# Side-chain replacements in a nanobody against a sialate O-acetylesterase domain protein

The target is a sialate O-acetylesterase domain-containing protein from flowering plants (Mesangiospermae), possibly a single domain of it: MAARLLGMLPTVIFLLAGQSNMGGRGGATKGPWDGVVPPECAPSPRILRLSPDLHWEEAHEPLHAGIDVHNVLGVGPGMAFAHTLLSSSSTSGVIGLVPCAQGGTPIANWSRGTDLYDRMVTRARAATAATGASLGALLWYQGEADTIRREDAEVYAGRMEAMVRDVRRDLHMPDLLVIQVGIATGQGKFVDLVREAQRKVRLPRLRYVDAKGLPIANDYTHLTTPAQVRLGKMLAKAYLSTL

The starting binder is a nanobody of 126 residues: QVQLQESGGGLVQAGGSLTLSCAVSGLTSSVYTMGWFRQAPGKEREFVAAINTIVDRTYYTDSVKGRFTISRDNAKNTVFLQMNSLKPEDTAVYYCAAATDADVPFIEDPENYDYWGQGTQVTVSS

Modelled complex:
């Protein structure tokens, strides 16, 4: 086990992009992270992440350390997602996670040519170049920032469609699976408009996972640690259903 | 700790302009959302404008859109509120505020901001 960790590379890779609920705030709302790591989020030699410096390393919570900067980080959905895949009989290799999320960012800052888009594409290319492994999916949890202004909520669907088409083009992966999380909460009052826009996006190989109804922390925006574990399992189910 | 100090308030005639400044000191690398709030006598503190310091995205309450502009100067750790076409109903004490979370839960809610300046009076005469 320990000797196999040295030199191990991912056999399937996942991009984790979006804002704070993808980056992970479980146990980290209104204070420092409580340090609670559920068994479903424990480190494993079969779960790696791409570091800020573009190297594969053992993953541990907070998974987005050094990536989702300027935030207090906690539990996110990525580790529970990976563990659920490893429990499946269809997954026999090593899971590579590519943290890309940045809290507080509206979808406009993820359009082709922006810094966050460019960072995500750069990290995706580095991840696949080092391993030869393919991307299994882009996991997308974002939209809370687009609930603040009505004009942002109203154009969300078009911006999401454009971002997905551009990512597929730039990575030369026209069939890249995208799993979009429907937001449960917002940073403003236009939550229902963004949620409706998310449900209306129509692209091939796009799946929808609804976060509405998951436990919410005392800031009324961020998922709790148990909610993040449940979300990770829901994302894994969505991915596995496409195999 | 983050410390905030406003300046630039004063008396101005309707239709005039003022620029408010907020000097930010202390642990400035831990501040990710800056906002301006105002409080008129006998009223609750209300949201005016905010800026997300990660991507410099700006937000405004409806009554100030097109008249007020929030901006910042990273080199000087200063946030500005340019106020044009001032009206008597803009009269208030203006407060600078900062949050340590880039994902401020409700950007218009003053309870979600961790640090506050002492305020600067703006008075717009008719």
């Amino acid at each position: 086990m320990a000797a196999r960790l040295l030199g191990m590379l991912p056999t399937v890779i996942f991009l984790l992009a979006g804002q704070s609920n993808m980056g992970g705030r479980g146990g980290a709302t209104k204070g420092p992270w409580d340090g609670v790591v559920p068994p479903e989020c424990a480190p494993s030699p079969r779960i790696l992440r791409l570091s800020p410096d573009l190297h594969w390393e053992e993953a541990h919570e907070p998974l987005h350390a050094g990536i989702d900067v300027h935030n207090v980080l906690g539990v996110g959905p990525g580790m529970a997602f990976a563990h659920t895949l490893l429990s499946s009989s269809s997954t026999s290799g090593v899971i590579g996670l590519v943290p890309c999320a940045q809290g507080g960012t509206p979808i406009a800052n993820w359009s082709r040519g922006t810094d966050l888009y460019d960072r995500m594409v750069t990290r995706a290319r580095a991840a696949t170049a080092a391993t030869g492994a393919s991307l299994g999916a882009l996991l997308w949890y974002q939209g809370e920032a687009d609930t603040i202004r009505r004009e942002d909520a109203e154009v969300y669907a078009g911006r999401m469609e454009a971002m997905v088409r551009d990512v597929r083009r730039d990575l030369h992966m026209p069939d890249l699976l995208v799993i979009q999380v429907g937001i449960a909460t917002g940073q403003g009052k236009f939550v229902d408009l963004v949620r409706e826009a998310q449900r209306k996006v129509r692209l091939p190989r796009l799946r929808y996972v609804d976060a509405k109804g998951l436990p919410i922390a005392n800031d009324y925006t961020h998922l709790t640690t148990p909610a993040q574990v449940r979300l990770g399992k829901m994302l894994a189910k969505a991915y596995l259903s496409t195999l | 700790q983050v410390q905030l100090q406003e300046s630039g308030g004063g008396l101005v005639q309707a239709g005039g302009s003022l620029t408010l400044s907020c000097a930010v000191s202390g642990l400035t690398s831990s501040v990710y959302t800056m906002g301006w709030f105002r409080q008129a006598p006998g009223k609750e503190r209300e949201f005016v404008a905010a800026i997300n310091t990660i991507v410099d995205r700006t937000y405004y309450t409806d009554s100030v859109k097109g008249r007020f502009t929030i901006s910042r100067d990273n080199a000087k750790n200063t946030v500005f509120l340019q106020m044009n076409s001032l009206k008597p109903e803009d009269t208030a004490v203006y407060y600078c505020a900062a949050a340590t979370d880039a994902d401020v839960p409700f950007i218009e809610d003053p309870e979600n901001y961790d640090y506050w300046g002492q305020g600067t009076q703006v008075t717009v005469s008719s």

The site consists mostly of target loops, around His70, Gln102 to Pro106, Gln187 and His222, together with helical residues such as Ser20, Asn109, Ile148 and Asp152. The binder meets it with three loops: CDR1 touches His70, CDR2 spans the surface from His70 to Asp152, and CDR3 reaches Ser20, Gln187 and His222. Residues are numbered sequentially along each chain, not by an antibody scheme. All structures and binding outcomes here are computed predictions, not measurements. Each design is made from and compared with the baseline, the best design so far, which is initially the starting nanobody.

1. Within the binder, the Y32W replacement does not appreciably alter predicted affinity. Like tyrosine, tryptophan at this CDR1 position lies against target His70 and hydrogen bonds to its backbone, so the larger ring appears to add little. The baseline keeps Tyr32.

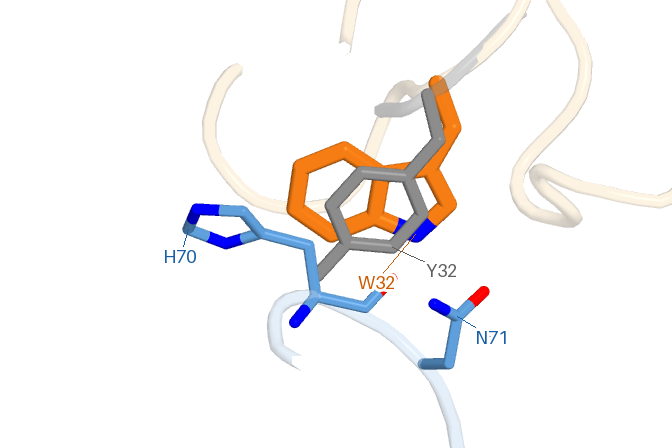
Y32W beside target His70 and Asn71, with the old side chain in gray, the new one in orange and target residues in blue. The close-ups each come from a single predicted structure, whose polar contacts are dashed; the text follows the consensus of the predictions, so the two can differ.

2. The V55T/D103L variant loses a great deal of predicted affinity. In the baseline, Val55 of CDR2 rests on target Asn109, while Asp103 of CDR3 hydrogen bonds to target Ser20, His222 and the Gly104 backbone. The variant cannot be placed reliably on the target, so its contacts are unknown. Leucine's inability to form those bonds is a plausible cause, although V55T may contribute.

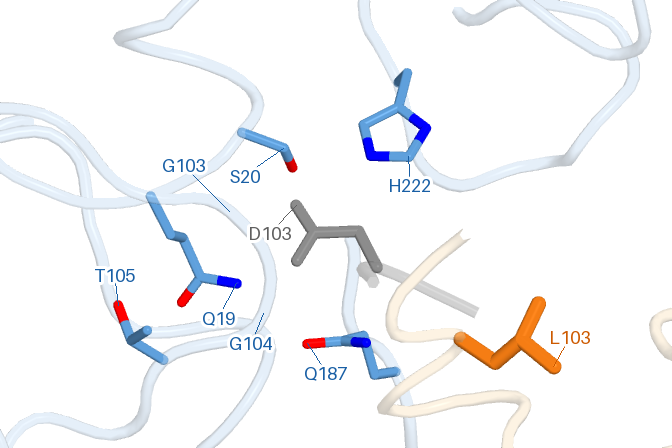
D103L, superimposed on the baseline pose, among target Ser20, Gly104, Gln187 and His222.

3. If D103Y were made, binding would be expected to weaken. Tyrosine fits against target Ser20, Glu144, Gln187, Thr221 and His222 but makes none of the aspartate's hydrogen bonds. This polar pocket seems to prefer a compact carboxylate to a bulky ring.

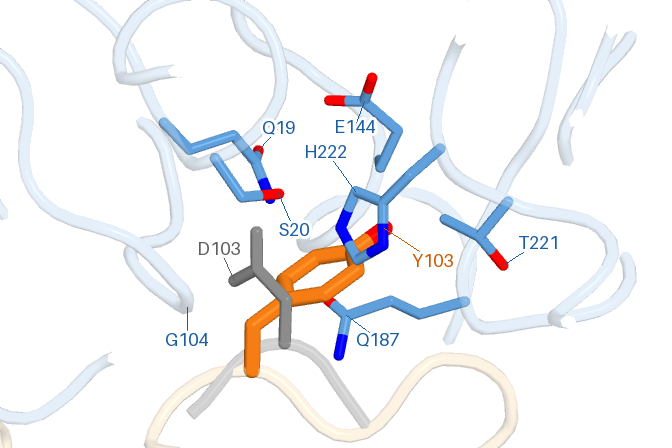
D103Y among target Ser20, Glu144, Gln187, Thr221 and His222.

4. For the Y32R variant, the predicted strength of binding persists. Arginine reproduces the contact with target His70 and the bond to its backbone, suggesting that neither requires an aromatic ring. A new backbone hydrogen bond between binder Phe106 and target Gln187 brings no evident benefit, and the baseline stands.

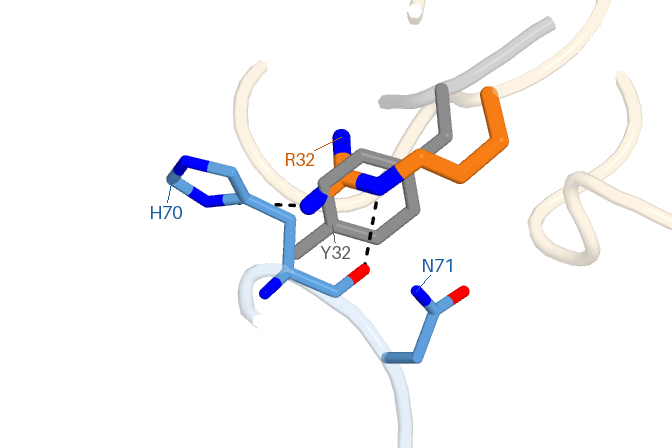
Y32R beside target His70 and Asn71.

5. R57F/A102Y is predicted to render the binder less potent at binding than the baseline. Phenylalanine in CDR2 touches target Pro106 and Arg149 but gives up the arginine's salt bridge to target Asp152. In CDR3, the backbone of Ala102 bonds to target Asn71, whereas Tyr102 only grazes that residue and its neighbor His70. Either lost polar contact could account for the decline.

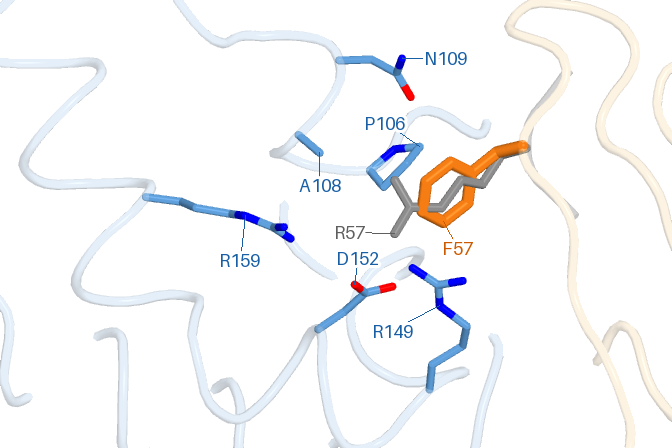
R57F near target Pro106, Arg149, Asp152 and Arg159.

6. The N52K replacement leaves the binder's modelled affinity about the same. Asn52 of CDR2 hydrogen bonds to the backbone of target Gly104, while lysine makes only glancing contact. Gains elsewhere, including a salt bridge from binder Asp103 to target Arg25, may offset the loss. The baseline keeps Asn52.

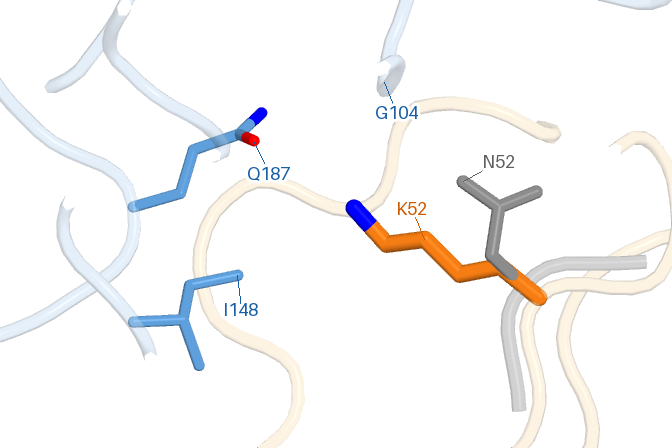
N52K near target Gly104, Ile148 and Gln187.

7. The Y32R/I54V variant keeps its predicted affinity. Binder Arg32 again holds target His70, while the shorter Val54 in CDR2 retains target Gln102 but no longer reaches His70. Binder Asp103 loses its bond to target His222, and binder Phe106 gains one to the target Gln187 backbone. These shifts appear tolerable, but neither replacement is carried forward.

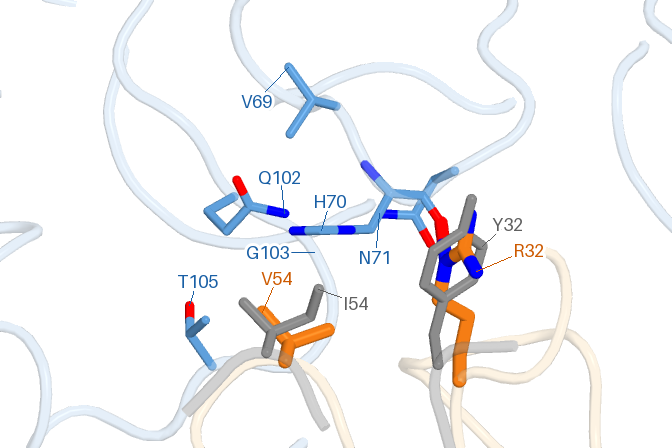
Y32R/I54V beside target His70, Asn71 and Gln102.

8. With Y32M, binding is expected to be essentially untouched. Methionine still lies against target His70 but lacks the hydrogen bond to its backbone. In this baseline, contact from a long side chain seems sufficient. Tyr32 stays in the binder.

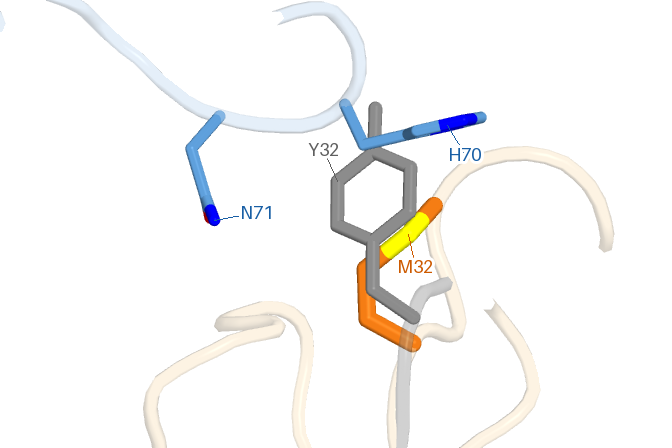
Y32M beside target His70 and Asn71.

9. For the I54F/D101E variant, the predicted strength of binding grows. Phenylalanine covers target His70 and Gln102, as isoleucine does. In CDR3, Asp101 has no stable target contact, but glutamate, longer by one methylene, reaches target Asn71 and Val72. Binder Tyr32 also shifts its hydrogen bond from the backbone of target His70 to the side chain. The added reach is a plausible explanation, though neither replacement is tested alone. This design becomes the baseline.

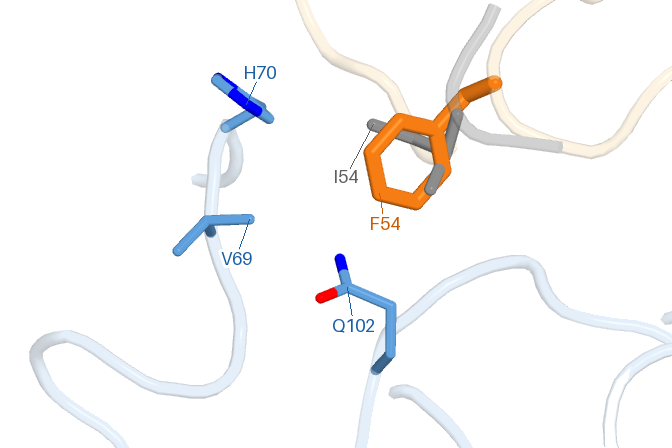
I54F beside target Val69, His70 and Gln102.

10. A102N/V104T is predicted to make the nanobody a weaker binder than the new baseline. Binder Ala102 uses its backbone to bond to target His70 and Asn71; asparagine instead uses its side chain to bond to target Asn71 and Gly103. Binder Thr104 forms a backbone bond to target Gln187, which valine only brushes in this baseline. The new polar groups may not repay the cost of shedding water, but the contacts do not settle the cause.

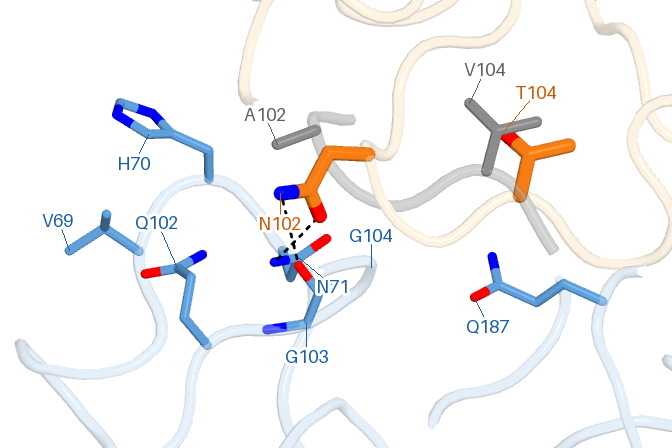
A102N/V104T near target His70, Asn71, Gly103 and Gln187.

11. Within the binder, the F54L/V104I change increases predicted affinity. Leucine keeps the contact with target Gln102 and releases His70, while the backbone of binder Ile104 bonds to target Gln187. Binder Thr58 gains a backbone bond to target Arg149, and binder Pro105 settles against target Asp219. The pair may seat both loops better, though their shares cannot be separated. Leu54 and Ile104 join Glu101 in the baseline.

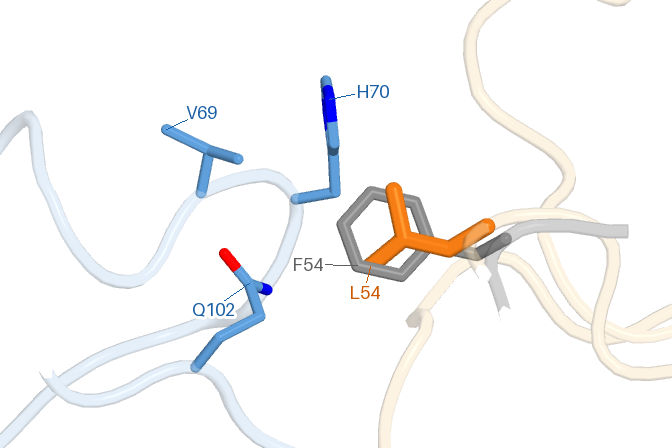
F54L beside target Val69, His70 and Gln102.

12. The R57S/E101S variant loses affinity in the model. Binder Ser57 lacks the salt bridge to target Asp152 and scarcely reaches target Pro106. Binder Ser101 only skims target Asn71, whereas glutamate lies along Asn71 and Val72 and bonds to the latter's backbone. Serine is probably too short at one or both positions.

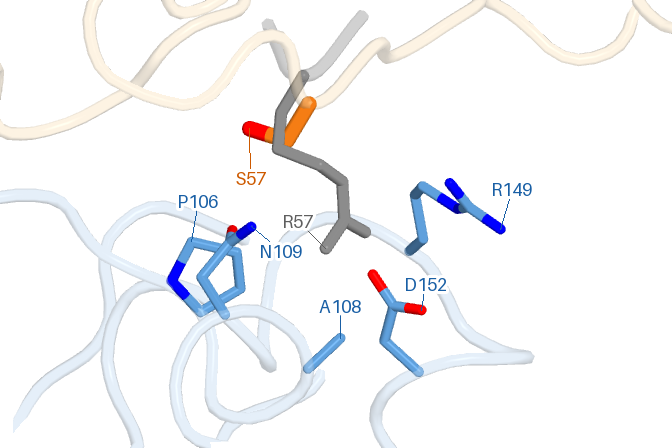
R57S near target Pro106, Arg149 and Asp152.

13. If I104L/N112L were made, predicted binding would be severely compromised. Binder Leu104 keeps the backbone bond to target Gln187, and CDR3 position 112 has no lasting target contact before or after. Binder Glu101 slips off target Asn71, while binder Asp62 gains a salt bridge to target Lys189. These contacts do not explain so large a loss; a change in the shape or stability of CDR3 is one possibility.

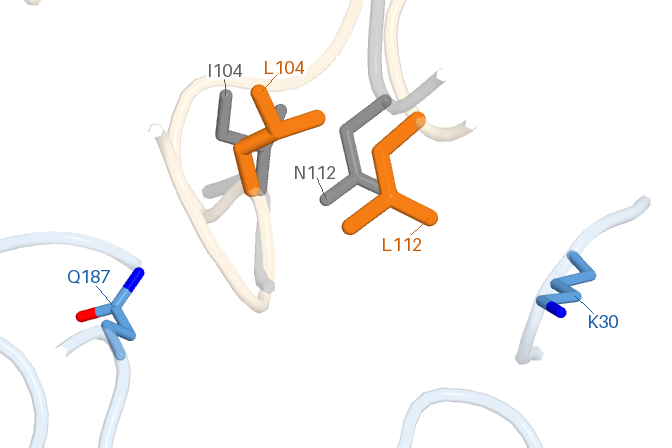
I104L/N112L with target Lys30 and Gln187.

14. For the Y32L variant, the computed strength of binding shrinks. Leucine still touches target His70 but cannot hydrogen bond to it, and the backbone bond from binder Ala102 to the same histidine also disappears. Methionine is tolerated without a hydrogen bond in design 8, so the loss may reflect leucine's shorter, branched shape or the different way this baseline holds the histidine.

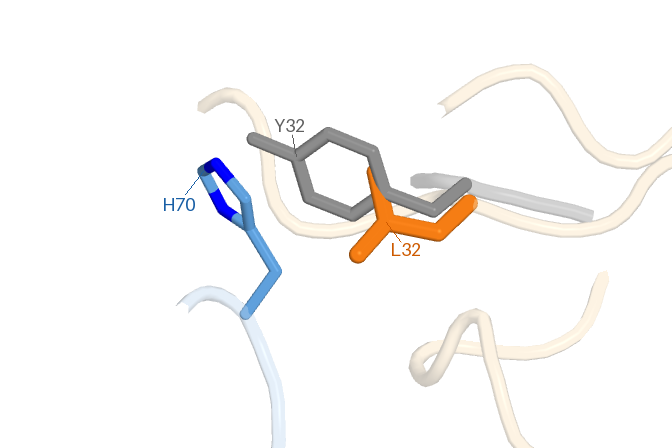
Y32L beside target His70.

15. R57Y is predicted to render the binder more potent at binding than the baseline. Arginine pairs with target Asp152 but brings its positive charge close to target Arg149 and Arg159. Tyrosine lies against target Pro106, Ala108, Arg149 and Asp152 and hydrogen bonds to the last two. It likely relieves repulsion while preserving a polar link that neither phenylalanine nor serine makes. Tyr57 enters the baseline.

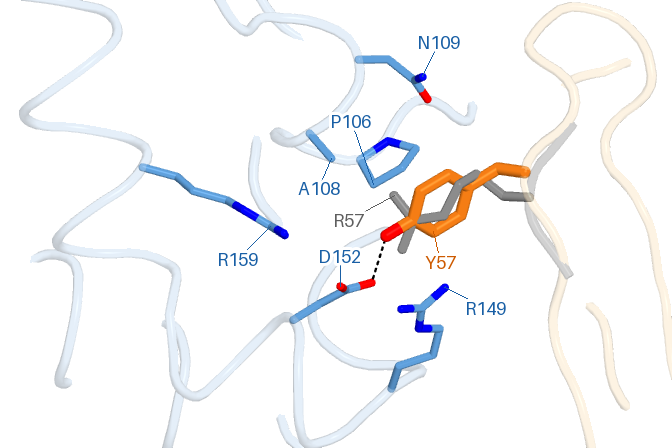
R57Y among target Pro106, Ala108, Arg149, Asp152 and Arg159.

16. The Y32D/V55I change sharply decreases the binder's predicted affinity. Aspartate still touches and hydrogen bonds to target His70. Isoleucine keeps the valine's contact with target Asn109 and adds Thr105 and Pro106, while binder Tyr57 loses target Ala108. The contacts alone do not account for the drop, which might arise from partly burying a charge at binder position 32 or from crowding at position 55.

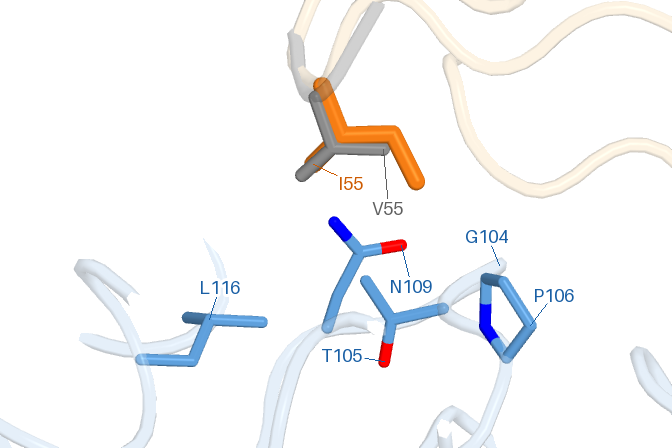
V55I beside target Thr105, Pro106 and Asn109.

17. The E101L/I104V variant loses predicted affinity. Leucine retains target Asn71 but gives up both the contact and the hydrogen bond that glutamate makes with target Val72. Valine, like isoleucine, bonds through its backbone to target Gln187. The lost glutamate contacts are the more visible explanation, although the smaller valine may also matter. The baseline is unchanged.

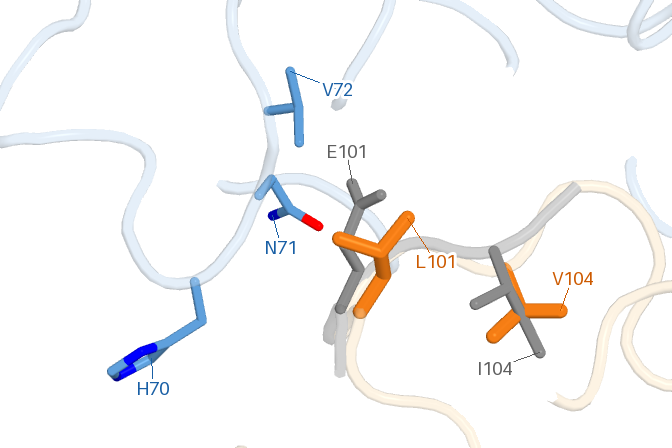
E101L/I104V with target His70, Asn71 and Val72.

The best design overall is design 15, which carries I54L/R57Y/D101E/V104I relative to the start. It is predicted to bind far better than the starting nanobody, and its interface is modelled with confidence.

Its sequence is: QVQLQESGGGLVQAGGSLTLSCAVSGLTSSVYTMGWFRQAPGKEREFVAAINTLVDYTYYTDSVKGRFTISRDNAKNTVFLQMNSLKPEDTAVYYCAAATEADIPFIEDPENYDYWGQGTQVTVSS

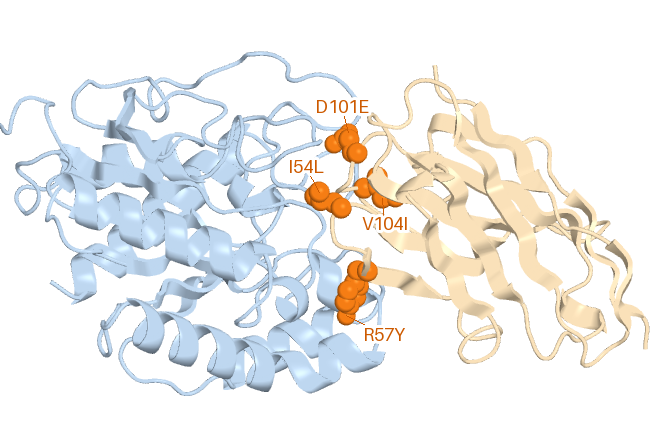
The final complex, with the target in pale blue, the binder in pale orange and the side chains that differ from the start as orange spheres.

The predictions favor a binder that anchors CDR3 with a compact carboxylate. In the final model, binder Asp103 hydrogen bonds to target Ser20, Gly104, Gln187 and His222 and forms a salt bridge with target Arg25. Beside it, Ala102 lets the binder backbone bond to target His70 and Asn71, and a glutamate at 101 has the length to reach target Val72. Ile104 and Leu54 of the binder are favored as a pair, meeting target Gln187 and Gln102 respectively. Binder Tyr59, Pro105, Phe106 and Ile107 supply further packing but are never varied.

The clearest single predicted gain is tyrosine at binder position 57, whose neutral ring and hydroxyl suit the mixed charges of target Arg149 and Asp152. At binder position 32, the predictions favor a large or long side chain against target His70, with tyrosine retained. They argue against leucine at 32 and against exchanging Asp103 for a bulky or nonpolar residue. On the weaker evidence of paired replacements, they also discourage serine or phenylalanine at 57, serine or leucine at 101, larger residues at 102, and especially the combinations Y32D/V55I and I104L/N112L.